The target is a DNA-binding transcriptional regulator of the MarR family, from Micrococcales. The site spans several helices and an adjoining strand and loop, forming a hydrophobic surface bordered by arginines.

Target sequence: MSKDEAGRQPLERVEAPDAPTPRPGGYWYQGSGHAPSSVEVLNLLRRYRESERRMRSRTRESMSMGETDLLALRYVLRAQSAGELLRQRDLARELDISAASVSVLVDRLIRDGYVRRVPFPSDRRSVAIEPTISGDHEVRETLSEMHRRMLETVETLTEVERAAVAKFLSGLITSVD

Starting 70-residue minibinder: MSKAEEEFEEFVNVLENTGIKSKKDMLPFMRIYLLIFDEELAESDVDEETSYKEFLKLEKLLDEYIEKNS

Co-folded model of the target and the binder:
């Protein structure tokens, strides 16, 4: 029945059970002969959270960056913006990681074209980190497209549907605060 | 001043302090700033519509700056 659920659906073509077929004005289609159960709604929320996390991970991977790598680069960029030179040990302190770990992280950022090491003028035993950001990274369109699609999805909902979604999400937010 | 405008000012300061002038070299900084900003908006208390508008505002400011200054 899952693979052959076509006999219970209203007129749509046979599809793999993994994807609902769009309908005018928005829809929830798998199991569409009835409203989704409470469990189905919670499973959809979980799936969305996992999909969003994977999307952001792919975005960072296309730029060769993990979460800590991005935070490190943020500190380097802020120092540069202030006209200051950030020492590698200061970066380790900000990230709350060991000297060995920050060295590996910086090596990775250098390899990927984001930063370079330079001598620190007042402490020659220290190295500082400067941004160079010279890689070929094509992430921008994906982020903008994702944001646009999210808004478009919300706008397919009726006022009553948006109110129901808002009530549900607000309740969930309150429950975990 | 909006979150996007604050981020844009940091971007400009970084470019001025690095001396980068070409569009080719500015674009990687733009992409990093958009990624950083998107992550920070996702972690903030800002609602999704405001996050979306702020992201597009930063994108526009960055695009305009690069067109004028490269």

The binder's second helix sets I32, L35 and I36 against target M63, L70 and L73. Its first helix lies along target R74 to S81, and its third along target L143 to L151. All structures and binding effects here are computed rather than measured, and may be mistaken.

## Candidate 1

When E7→M + F29→Y + R31→Q is introduced into the starting design, predicted binding improves. Binder R31 only grazes the target, whereas Q31 hydrogen-bonds to target E138 and the backbone of V139 and R140. Y29 keeps its predecessor's packing on target L77 and adds a hydrogen bond to the I133 backbone, while M7 trades a salt bridge with target R74 for packing. The new hydrogen bonds plausibly help, though no substitution is isolated. This becomes the running best.

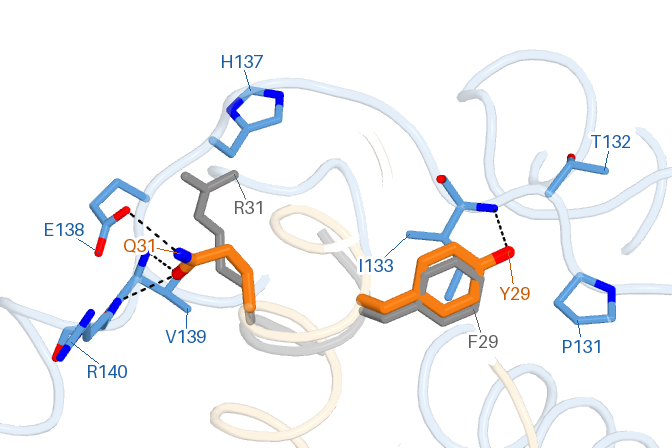
R31→Q and F29→Y near target I133, E138, V139 and R140, with old side chains gray, new ones orange and target residues blue. Only one of the repeated predictions is pictured each time, with dashes for its possible hydrogen bonds; a bond that most other predictions lack is treated as absent in the text.

## Candidate 2

The V14→Q + L35→F + E39→T change greatly hurts predicted binding. Q14 hydrogen-bonds to target Q80 but leaves S81, and T39 loses the salt bridge to target R60. F35 touches more of the target than leucine does, so broader contact alone appears insufficient.

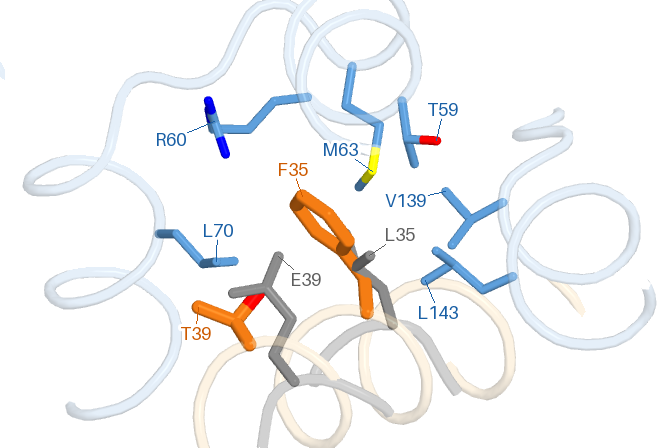
L35→F and E39→T near target R60, M63 and L70.

## Candidate 3

When K3→P + D38→H + E59→M is introduced, predicted binding holds steady, and the running best stands. H38 and M59 give up salt bridges to target R56 and R140, while P3 lies off the interface. H38 retains a hydrogen bond to target H147, and binder E39 picks up target R56, which may compensate.

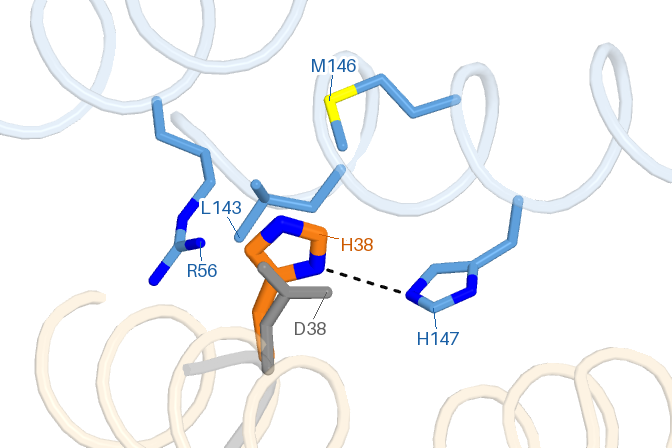
D38→H near target R56, L143, M146 and H147.

## Candidate 4

With N17→Y + P28→V + F55→Y, modelled binding is greatly weakened. Y17 replaces hydrogen bonds to target Q80 and S81 with packing on Q80, V28 exchanges target S134 for H137, and Y55 leaves target L143 and H147 for R56. The binder shifts, suggesting that its flanking helices have lost their anchors.

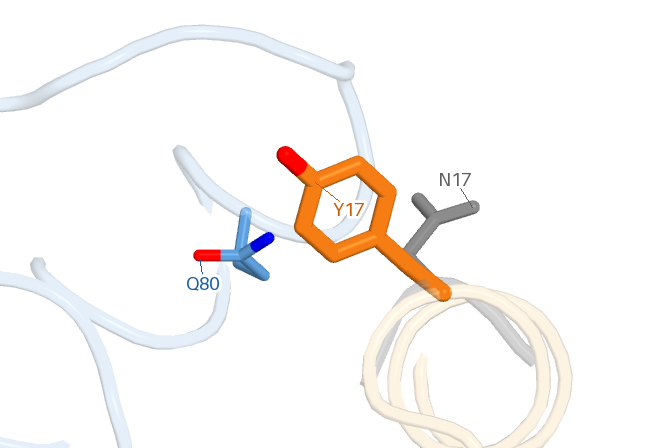
N17→Y beside target Q80, with the old binder laid onto the new pose.

## Candidate 5

The V14→W + Q31→K change severely hurts predicted binding. W14 extends to target P131, but K31 loses glutamine's hydrogen bonds to target E138, V139 and R140. That loss, or tryptophan's bulk disturbing neighbouring bonds to target Q80, may be responsible.

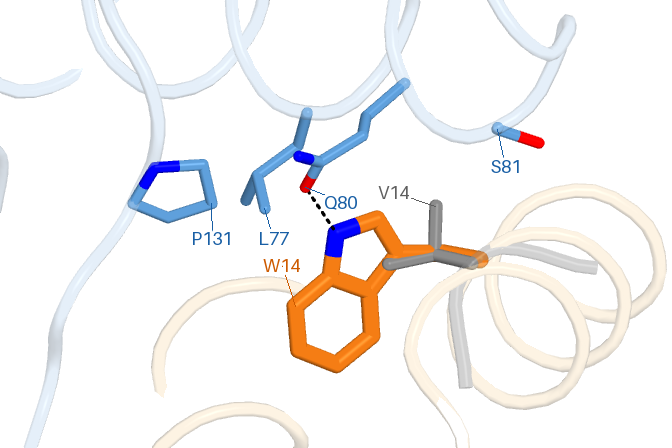
V14→W near target L77, Q80, S81 and P131, with the old binder laid onto the new pose.

## Candidate 6

When Q31→N + D38→H + Y52→L is introduced, computed binding holds steady, and nothing is carried forward. The shorter amide of N31 still finds target backbone, now at H137, perhaps preserving glutamine's role. L52 keeps the packing on target H147 and L151, and H38 again forfeits the salt bridge to target R56.

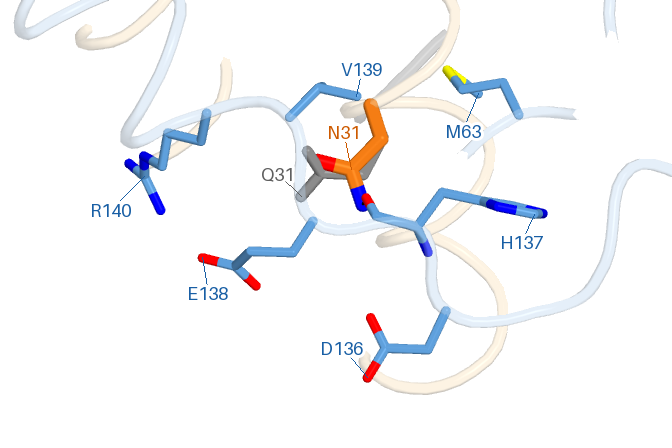
Q31→N near target H137, E138, V139 and R140.

## Candidate 7

With I32→W + L35→T + Y52→D, predicted binding is greatly weakened. The binder cannot be placed reliably, so its new contacts are unknown. Tryptophan may overfill the space I32 occupies against target M63, L73 and Y114, while threonine and aspartate probably pack poorly on hydrophobic surfaces.

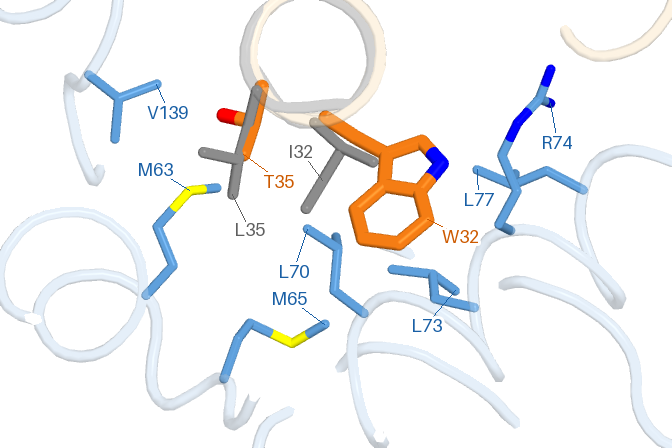
I32→W and L35→T laid onto the earlier pose, near target M63, L70 and L73.

## Candidate 8

The Y29→A + L34→F change sharply hurts modelled binding. A29 still touches target I133 but loses the hydrogen bond to its backbone and the packing on target L77. Since F34 rests against target R140 as leucine does, the missing tyrosine is the likelier cause.

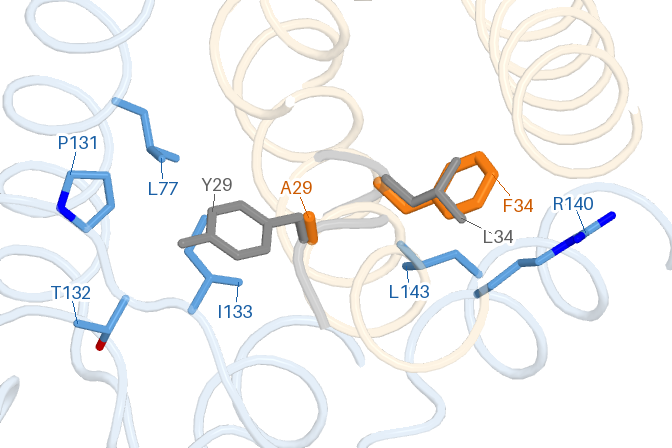
Y29→A and L34→F near target L77, I133 and R140.

## Candidate 9

When Y29→R + L35→G + F55→L enters the running best, predicted binding declines. R29 keeps the hydrogen bond to target I133 but leaves L77. G35 scarcely reaches target M63 and L70, and L55 retains only target L143. The binder shifts, plausibly for want of hydrophobic support.

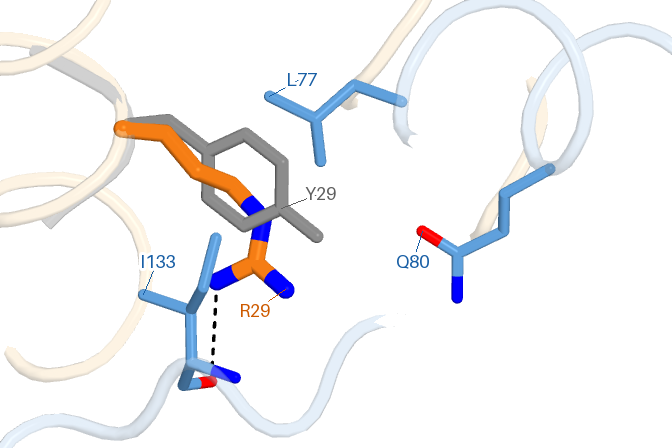
Y29→R near target L77, Q80 and I133, with the old binder laid onto the new pose.

## Candidate 10

With T18→K + E48→F, predicted binding is improved. Where T18 only hydrogen-bonds to target Q80, the longer K18 packs against it, forms a salt bridge with target E130 and hydrogen-bonds to the P131 backbone. F48 exchanges a hydrogen bond to target H147 for packing on M150 and L151. Each seems to suit its surroundings, and both join the running best.

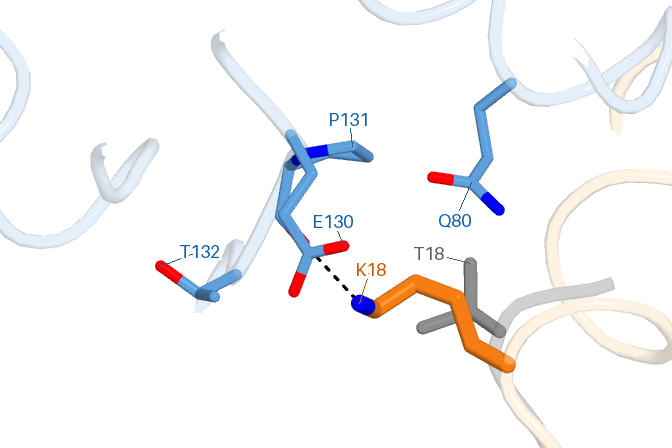
T18→K near target Q80, E130 and P131.

## Candidate 11

The P28→A + Y33→F + D38→H change hurts computed binding. A28 loses target I133, while F33 still meets target L77. H38 lacks both the salt bridge to target R56 and, this time, the hydrogen bond to H147. As earlier candidates tolerate H38, suspicion falls partly on the loosened hold on target I133, whose backbone also loses its bond to binder Y29.

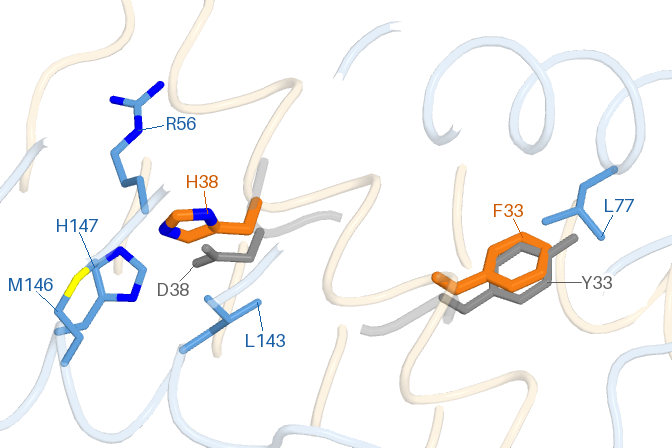
D38→H and Y33→F near target R56, L77, L143 and H147.

## Candidate 12

When L15→A + V46→E + L58→F is introduced, predicted binding improves, and all three are carried forward. None of these positions touches the target steadily, before or after, so the contacts do not explain the gain. An effect on the binder's own fold is possible.

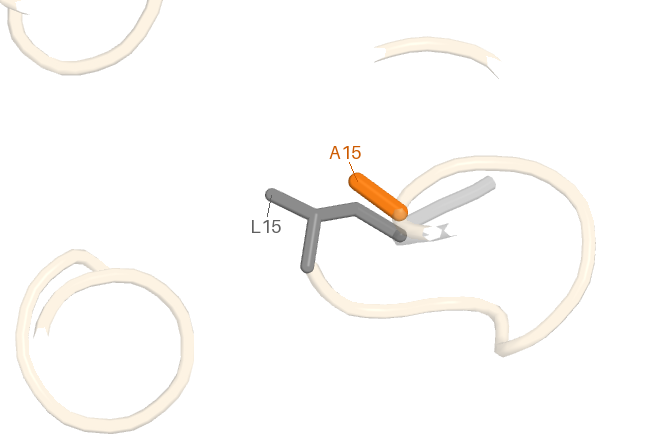
L15→A, with no target residue close enough to be drawn.

## Candidate 13

With P28→D + E59→K, modelled binding is greatly weakened. D28 gains a hydrogen bond to the backbone of target G135, but binder Y29 loses its own to target I133. Target R140 loses its salt bridges with binder positions 59 and 63. Since methionine at 59 is tolerated, charge reversal may matter more than removal of the acid.

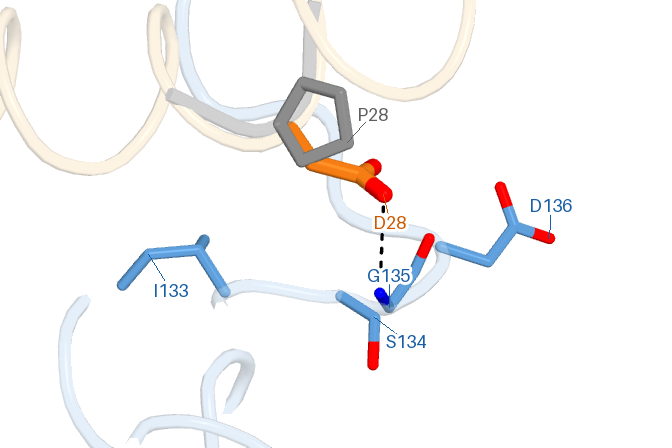
P28→D near target I133, S134, G135 and D136.

## Candidate 14

The E40→D + F55→T + D63→E change hurts predicted binding. D40 preserves the salt bridge to target R74, but T55 loses the ring's packing on target H147, and E63 no longer pairs with target R140. Either loss could loosen the binder's third helix.

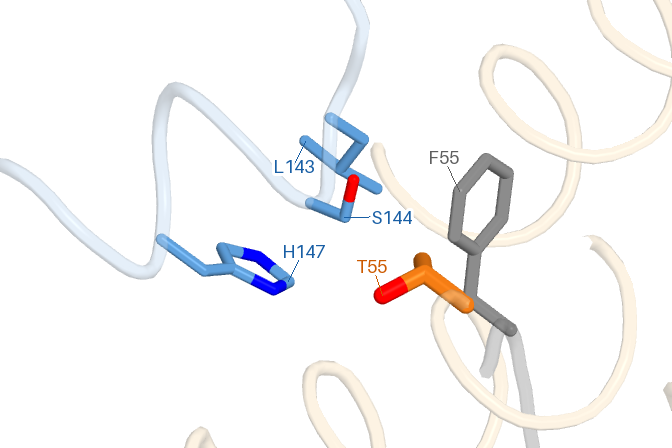
F55→T near target L143, S144 and H147.

## Candidate 15

When Y29→W + M30→Y + A42→E is introduced, predicted binding declines steeply. Y30 and E42 gain polar bonds to target R140 and R56 respectively, but E42 also approaches the like charge of target E52. W29 keeps the hydrogen bond to target I133 but lacks the one Y29 by now makes to target P131. First-helix contacts also disappear, perhaps displaced by the larger ring.

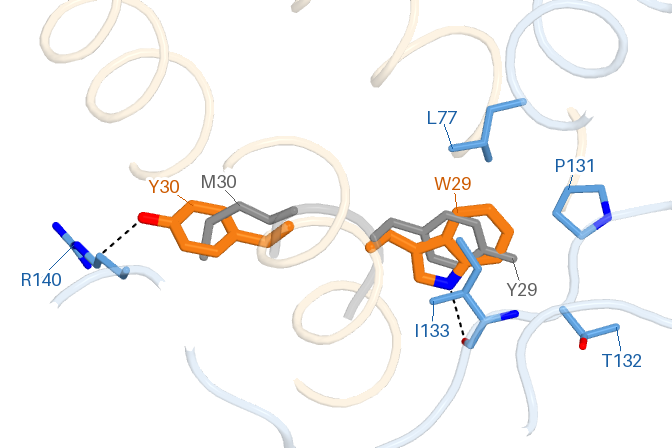
Y29→W and M30→Y near target L77, P131, I133 and R140.

## What the target favors

The best design is candidate 12, predicted to bind far better than the start. It carries E7→M + L15→A + T18→K + F29→Y + R31→Q + V46→E + E48→F + L58→F.

Final sequence: MSKAEEMFEEFVNVAENKGIKSKKDMLPYMQIYLLIFDEELAESDEDFETSYKEFLKFEKLLDEYIEKNS

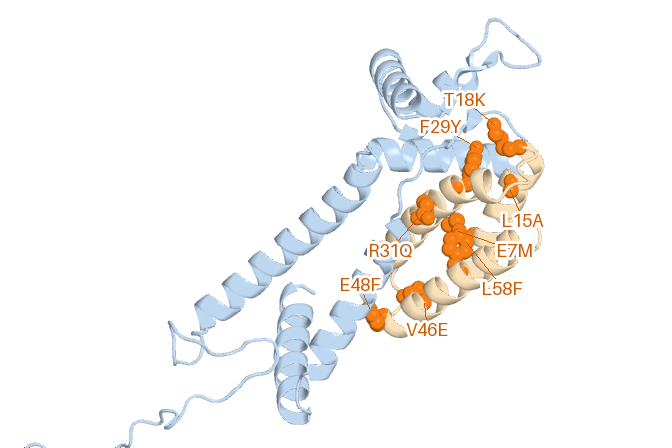
The final complex, with the target pale blue, the binder pale orange and side chains that differ from the start as orange spheres.

Because substitutions come in groups, preferences at single positions remain inferences. The predictions favor medium-sized aliphatic residues at binder positions 14, 32, 35 and 36, covering target M63, L70, L73 and L77, and phenylalanines at 48 and 55 along the target helix from L143 to L151. The target's strand and loop favor hydrogen-bond donors that reach backbone: lysine at binder position 18, tyrosine at 29 and an amide at 31, with P28 packed alongside. At the rim, binder E10 and E40 pair with target R74, E39 with target R60, and E59 and D63 with target R140, while the pairing of D38 with target R56 appears dispensable.

The predictions disfavor enlarging binder residues 14 or 32, replacing P28, Y29, L35 or F55, and placing like charges near target R140 or E52. Extra contacts seem to offer little when they cost established packing and hydrogen bonds.